# Designing a minibinder against a bacterial SGNH/GDSL hydrolase

The site on this bacterial SGNH/GDSL hydrolase family protein posed a mixed chemical problem. Exposed aromatic and aliphatic side chains lay beside the polar backbone of a strand and a helical stretch carrying both charges. A binder had to cover the greasy patches while finding partners for the polar groups it took away from water.

Target sequence: MMSGTLELFHRIADAPSAQARRYIVDYALEDRVRFRNVAFDEAEADWREHGGHTTPSLWDGTHLHQGAQAVMARLQAVVNLGRDDA

Starting binder sequence: HKTKKELRKLLKKLRKKAKKVMKKGEPLSEDLVNRIALAKIQHERAGMTPEIQKFLKEVPGVQ

Modelled complex:
């Protein structure tokens, strides 16, 4: 059950973060993801509270998925579960 | 999905808002920075469907 907005902790000038952002756009997931820029203190604090060490990181309401590959794998699962035959 | 033209208008609006904030000597908000970054990628990717992307990768020398 997908009940909340996903949060992407990212940096603007960070190639792995850009990879995750492009994935979100390419799969039309913008309405499912809130972007959290860790250059800003509040976002960084939330990220660190979730155990964040690497950007990008995706918070799914329960777990923090760190690194571009883990982020995209989780987003792929969201795509699959949100489809009618997933 | 917004069109490329709609996204260009959005980017102009967001850039103008950012300029006003910076002229006041104020820091940009996280939300505004993120909206600009997202809109920029959306604009760059507008019209690039997964099918077109797959086709371009499959044809050597087109990329």
């Amino acid at each position: 059950m997908m009940s909340g907005t996903l949060e992407l902790f990212h940096r603007i000038a960070d190639a792995p973060s850009a990879q995750a952002r492009r994935y979100i756009v390419d799969y039309a997931l913008e309405d499912r993801v809130r972007f959290r820029n860790v250059a800003f203190d509040e976002a960084e604090a939330d990220w660190r509270e979730h155990g964040g060490h690497t950007t990008p990181s995706l918070w799914d309401g329960t777990h923090l998925h760190q690194g571009a590959q883990a982020v995209m794998a989780r987003l792929q699962a969201v795509v699959n579960l949100g489809r009618d035959d997933a | 999905h917004k069109t490329k033209k709609e996204l260009r208008k959005l980017l102009k609006k967001l850039r103008k808002k950012a300029k006003k904030v910076m002229k006041k000597g104020e820091p940009l908000s996280e939300d505004l920075v993120n909206r600009i970054a997202l809109a920029k990628i959306q604009h760059e990717r507008a019209g690039m469907t997964p099918e077109i992307q797959k086709f371009l990768k499959e044809v050597p020398g087109v990329q």

The 63-residue binder met the target mainly through its second helix. All structures and binding effects were computed rather than measured. Each round made one or more swaps in the parent sequence, meaning the best design up to that point.

## Round 1: N34D and R45P

Were the binder to take on N34D and R45P, the predicted result would be a large loss of binding. In helix 2, binder Asn34 had hydrogen-bonded to target His10 and the Phe35 backbone, while binder Arg45 had formed a salt bridge with target Asp26. The variant could not be placed reliably. Aspartate lacks the amide's hydrogen-bond donor and proline disrupts helices, so either swap could have been responsible.

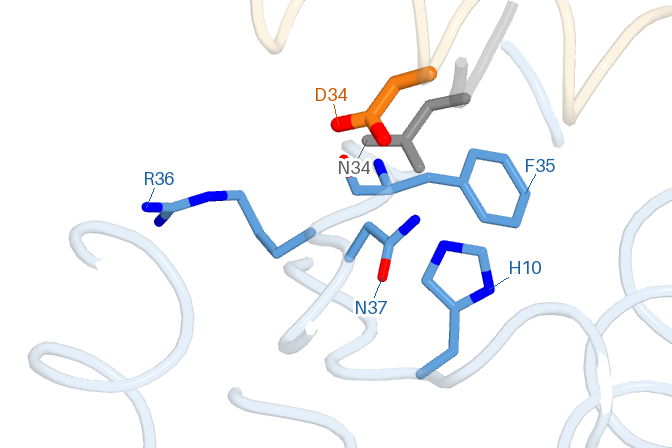
N34D is shown near target His10 and Phe35, with the old side chain gray, the new one orange and target residues blue. In every panel, a dashed line is a polar contact in that particular model; the discussion ignores those that don't recur across predictions.

## Round 2: V33S and Q42V

With V33S and Q42V in place, predicted binding was weaker than for the parent sequence. Binder Val33 had rested against target Ile12 and Phe40, and binder Gln42 had touched target Val25 and hydrogen-bonded to target Glu30. The new binding mode was uncertain, but the swaps plausibly removed both a hydrophobic contact and a polar one.

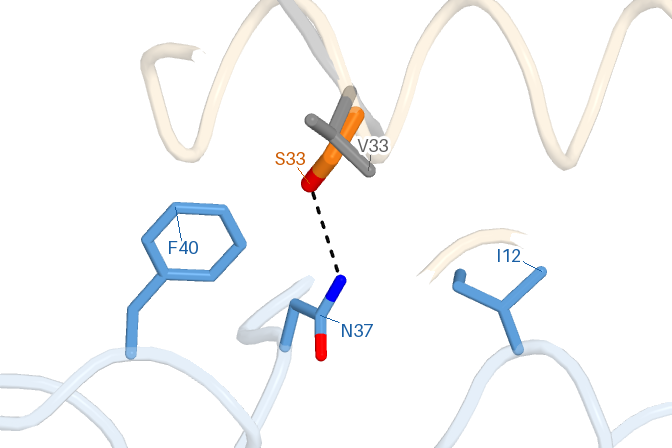
V33S is shown with target Ile12, Asn37 and Phe40.

## Round 3: E30A and N34R

The E30A and N34R variant was expected to bind far less strongly. Binder Glu30, early in helix 2, had hydrogen-bonded to the backbone of target Asn37 and lain against target Phe40. No dependable complex emerged. Alanine could not supply that bond, and arginine was probably too long for the space binder Asn34 had occupied.

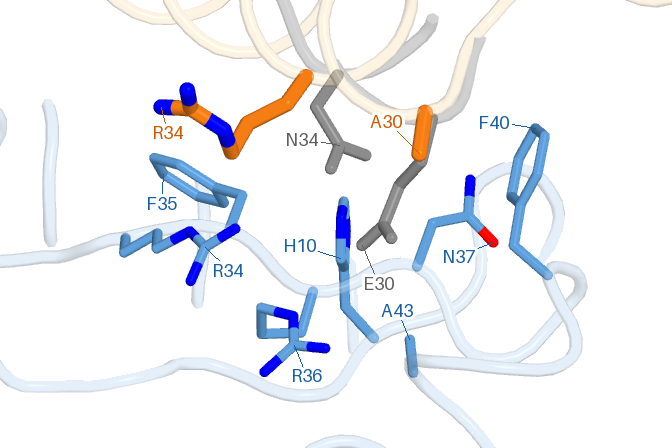
E30A and N34R are overlaid on the earlier design's pose, near target His10, Phe35, Asn37 and Phe40.

## Round 4: N34Q

Next to the parent sequence, the N34Q variant was predicted to bind far worse, and its position on the target was unresolved. Glutamine kept the amide and added just one methylene. This lone swap suggested that the bonds to target His10 and the Phe35 backbone depended on asparagine's exact reach.

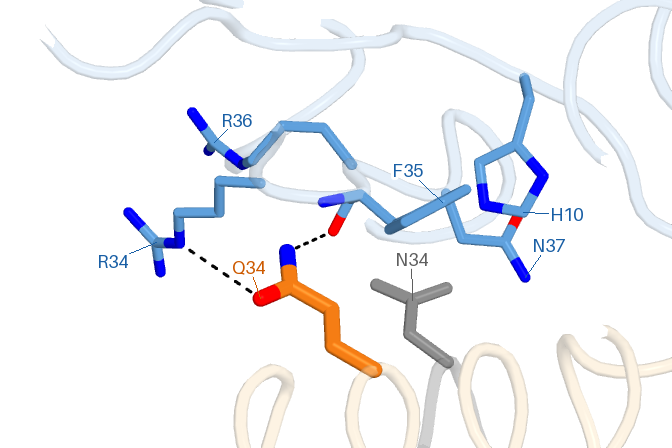
N34Q is shown with target His10 and Phe35.

## Round 5: E30Q and R45E

The prediction was that E30Q and R45E greatly weakened binding. The first swap neutralized the carboxylate that had bonded to the target's Asn37 backbone, and the second put a negative charge where arginine had paired with target Asp26. Repulsion was a reasonable suspicion, though there was no trustworthy structure to check it against.

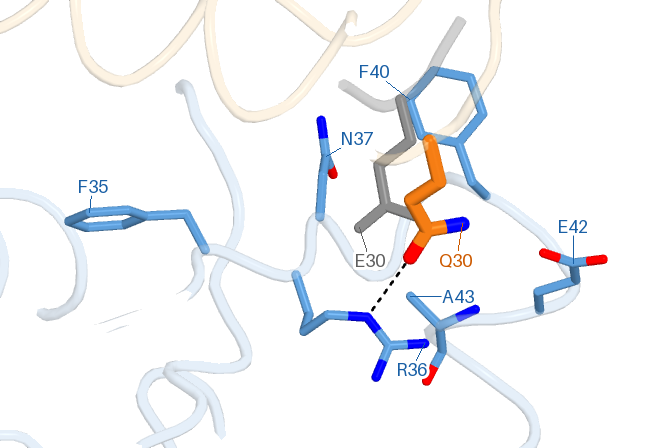
E30Q is shown with target Arg36, Asn37 and Phe40.

## Round 6: L38S and R45E

Taking on L38S and R45E brought a large loss of computed binding. Binder Leu38, midway along helix 2, had nestled against target Glu30 and Phe35, and serine offered little nonpolar surface to replace it. The charge facing target Asp26 was also reversed again. The variant found no clear placement, and the two effects could not be separated.

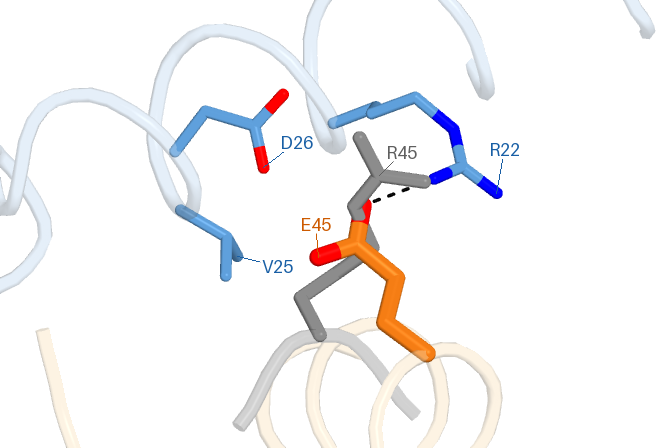
R45E is shown with target Arg22, Val25 and Asp26.

## Round 7: H1N and E30Q

With H1N and E30Q in place, modelled binding was far weaker than for the parent sequence, with no settled orientation. The binder's terminal His1 had only grazed target Ala28, which made E30Q the likelier cause, although it was not isolated. A neutral amide generally accepts a backbone hydrogen bond less strongly than a carboxylate does.

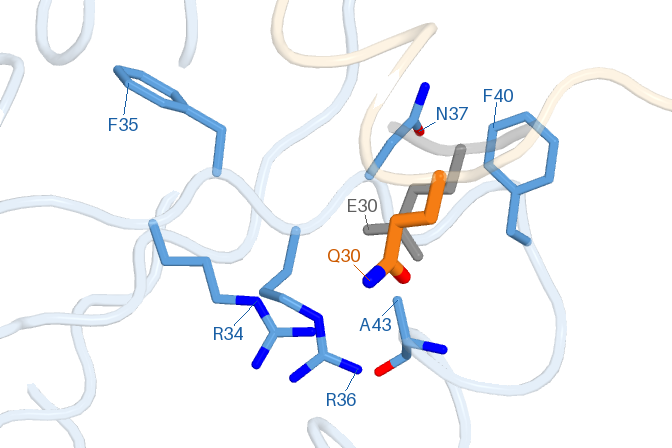
E30Q appears beside target Phe35, Arg36, Asn37 and Phe40.

## Round 8: L28F and N34Y

The L28F and N34Y variant was expected to bind much less strongly. Binder Leu28, in a loop, had only brushed target Phe40, whereas binder Asn34 had fitted closely against target His10 and Phe35. A tyrosine ring may have been unable to reproduce that fit, but the new contacts could not be established.

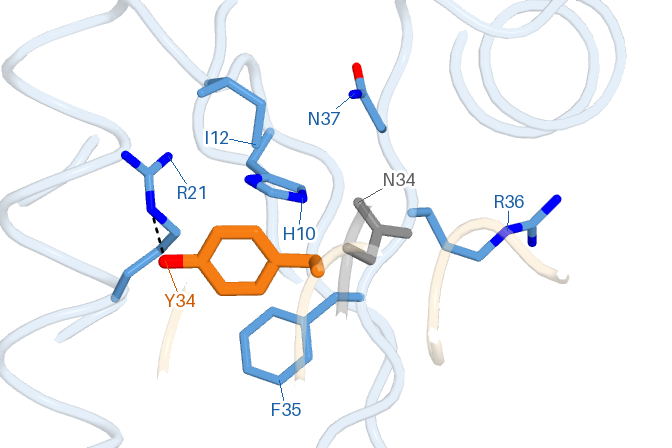
N34Y is shown with target His10, Ile12 and Phe35.

## Round 9: L28M and L38G

Next to the parent sequence, the L28M and L38G variant bound far worse in the prediction and had no reliable docking geometry. Methionine kept the loop position hydrophobic. Glycine removed the side chain that had covered target Glu30 and Phe35 and may also have loosened helix 2, making it the more plausible cause.

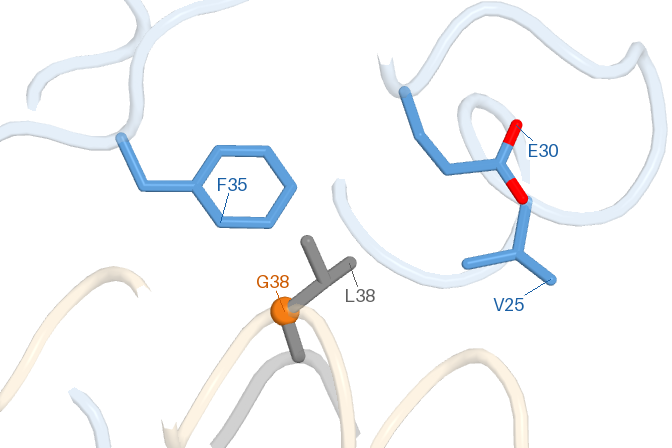
L38G is shown with target Val25, Glu30 and Phe35.

## Round 10: Q42K and P50E

The prediction was that Q42K and P50E greatly strengthened binding, and this variant became the parent sequence. Binder Lys42 formed a salt bridge with target Glu30, where glutamine had made a hydrogen bond, and gave up the contact with target Val25. Binder position 50, in helix 3, had no lasting target contact before or after. The new charge pair was the natural explanation, though neither swap was tested alone.

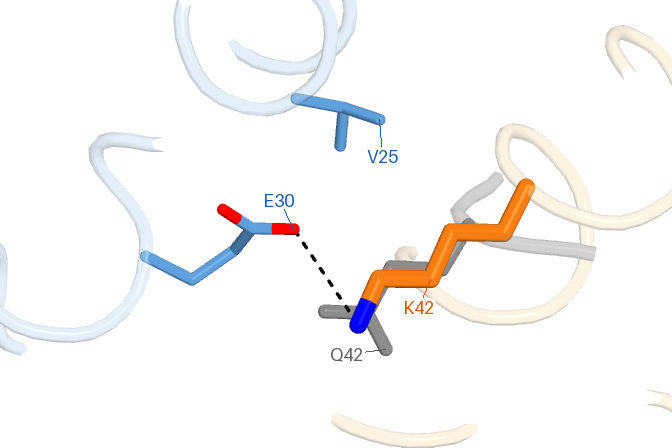
Q42K is shown with target Val25 and Glu30.

## Round 11: N34Y

Were the new parent sequence to take on N34Y, the computed result would be a large loss of binding. Tyrosine alone left the binder without a well-defined seat, so this swap needed no help from L28F to do damage. Its bulk probably disrupted the close hydrogen bonding to target His10 and the Phe35 backbone.

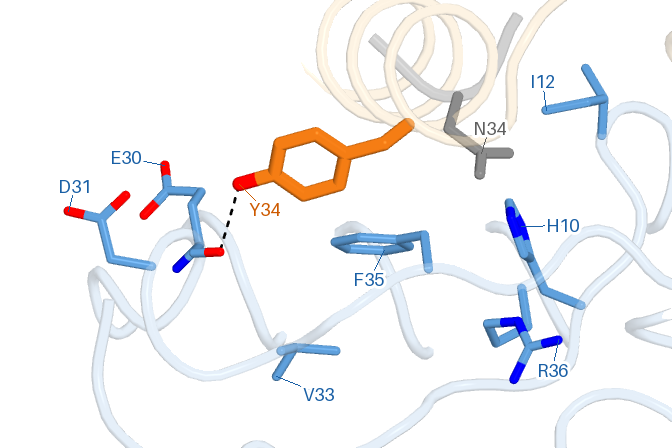
N34Y appears among target His10, Ile12, Phe35 and Arg36.

## Round 12: R45L and V62D

With R45L and V62D in place, predicted binding was far weaker than for the parent sequence, and the arrangement of the complex was uncertain. Leucine might have kept arginine's contact with target Val25, but not its salt bridge with target Asp26. Binder Val62, in the tail, had skimmed target Ile12, an unpromising neighbor for a carboxylate.

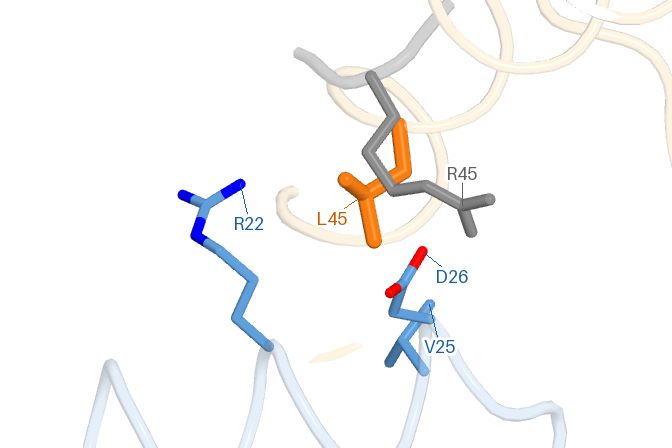
R45L is shown with target Arg22, Val25 and Asp26.

## Round 13: E30L and N34I

The E30L and N34I variant was expected to bind far less strongly and yielded no credible complex. Binder Glu30 and Asn34 had both hydrogen-bonded to the target's strand, at Asn37 and Phe35 respectively. Hydrocarbon side chains would presumably have covered those backbone groups without satisfying them.

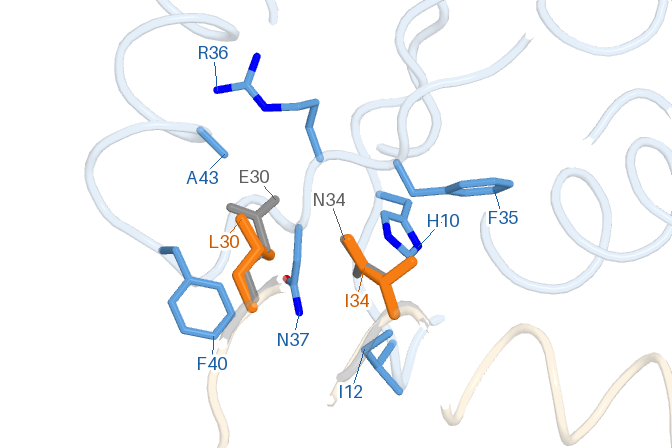
E30L and N34I are overlaid on the earlier design's pose, near target His10, Phe35, Asn37 and Phe40.

## Round 14: E30Y

Next to the parent sequence, the E30Y variant was predicted to bind far worse and could not be positioned with any certainty. Binder Glu30 had lain against target Arg36, Asn37 and Phe40 while bonding to the Asn37 backbone. Even with a phenylalanine nearby, an aromatic ring apparently could not stand in for the carboxylate.

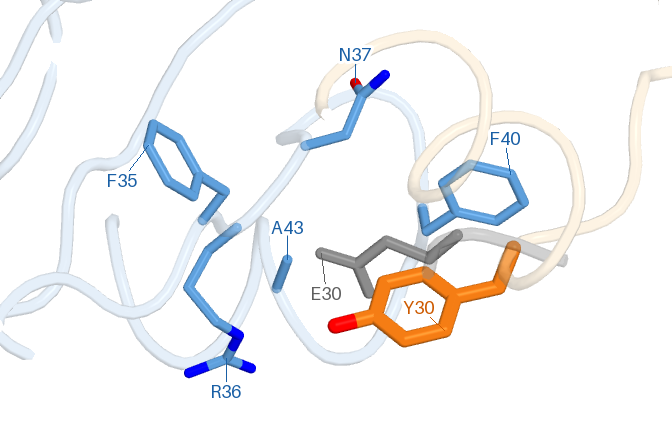
E30Y is shown with target Arg36, Asn37 and Phe40.

## Round 15: L28P

The prediction was that L28P strengthened binding, and the swap was carried forward. Proline made only glancing contact with target Phe40, as leucine had, so its contacts did not explain the gain. It may have stiffened the binder loop leading into helix 2.

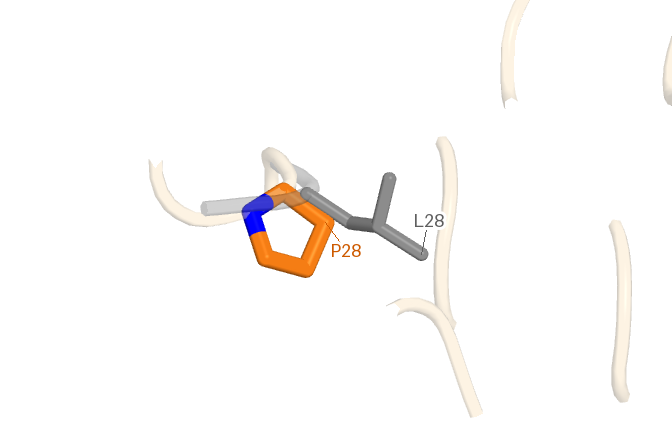
L28P is shown with no target residue close enough to be drawn.

## Round 16: K42R and R45Y

Taking on K42R and R45Y brought a large loss of predicted binding. Binder Arg42 kept lysine's salt bridge with target Glu30. Binder Arg45 had paired with target Asp26 despite the like charge of target Arg22 nearby, whereas Tyr45 scarcely reached either, so that lost pair was the likeliest cause. Elsewhere, binder Glu30 gained a salt bridge with target Arg36, and binder Asn34 lost a hydrogen bond to target Asn37.

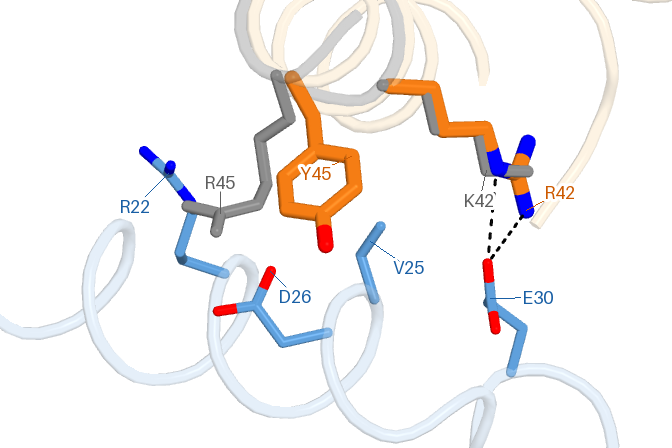
K42R and R45Y are shown with target Arg22, Val25, Asp26 and Glu30.

## Round 17: N34M and L38K

With N34M and L38K in place, computed binding was far weaker than for the parent sequence, and no clear binding mode remained. Methionine could not replace the hydrogen bonds from binder Asn34 to target His10, Asn37 and the Phe35 backbone. Lysine brought a charge to where binder Leu38 had met target Phe35, which may have added to the cost.

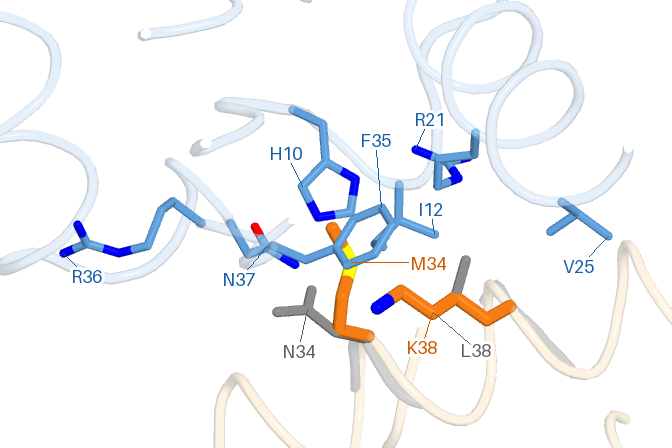
N34M and L38K are overlaid on the earlier design's pose, near target His10, Val25, Phe35 and Asn37.

## Round 18: M22Q and I41A

The M22Q and I41A variant was expected to bind more strongly, and both swaps were kept. Binder position 22, in helix 1, made no consistent target contact in either form. Binder Ile41 had touched target Arg21, Arg22 and Val25, while Ala41 reached only Arg21.

The smaller side chain may have let helix 2 settle differently, though its effect was not isolated. Binder Ala37 gained contact with target Ile12, and binder Leu38 with target Glu30. Binder Glu30 traded its packing against target Arg36 and Asn37 for a salt bridge with Arg36, and binder Asn34 lost its hydrogen bond to target Asn37.

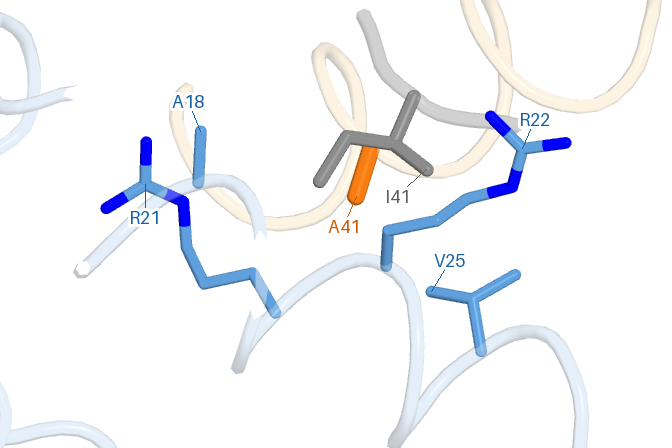
I41A is shown with target Ala18, Arg21, Arg22 and Val25.

## The final design

The best design carried M22Q, L28P, I41A, Q42K and P50E. It was predicted to bind far better than the starting binder, and its interface was modelled with confidence.

Final binder sequence: HKTKKELRKLLKKLRKKAKKVQKKGEPPSEDLVNRIALAKAKHERAGMTEEIQKFLKEVPGVQ

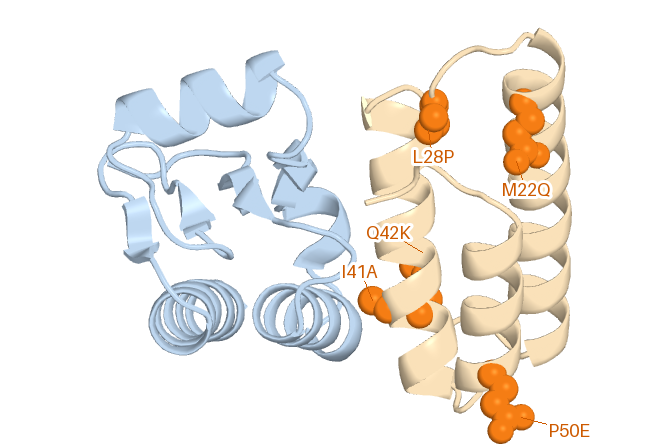
The whole final complex is shown with the target pale blue, the binder pale orange and the side chains that differ from the start as orange spheres.

## What this target wants from a binder

The predictions favored a helix with precisely sized polar side chains facing the target's strand. Binder Asn34 served target His10 and the Phe35 backbone, while binder Glu30 served target Arg36 and the Asn37 backbone. Every variant that changed either one fared far worse in the predictions, even with glutamine. Beside them, the favored designs kept hydrophobic binder Val33 against target Ile12 and Phe40, and binder Leu38 against target Phe35.

Farther along the helix, the predictions favored positive charge. Binder Arg45 paired with target Asp26, and binder Lys42 lay against target Glu30, although its salt bridge was absent from the final model. A small alanine at binder position 41 was part of a favorable pair, and proline at loop position 28 helped on its own.

The predictions argued against resizing binder Asn34, removing the carboxylate of binder Glu30, or making position 45 neutral or acidic. They also disfavored serine at binder position 33 and glycine or polar residues at 38. The evidence for positions 33, 38, 41, 42 and 45 came only from paired swaps and was correspondingly less certain.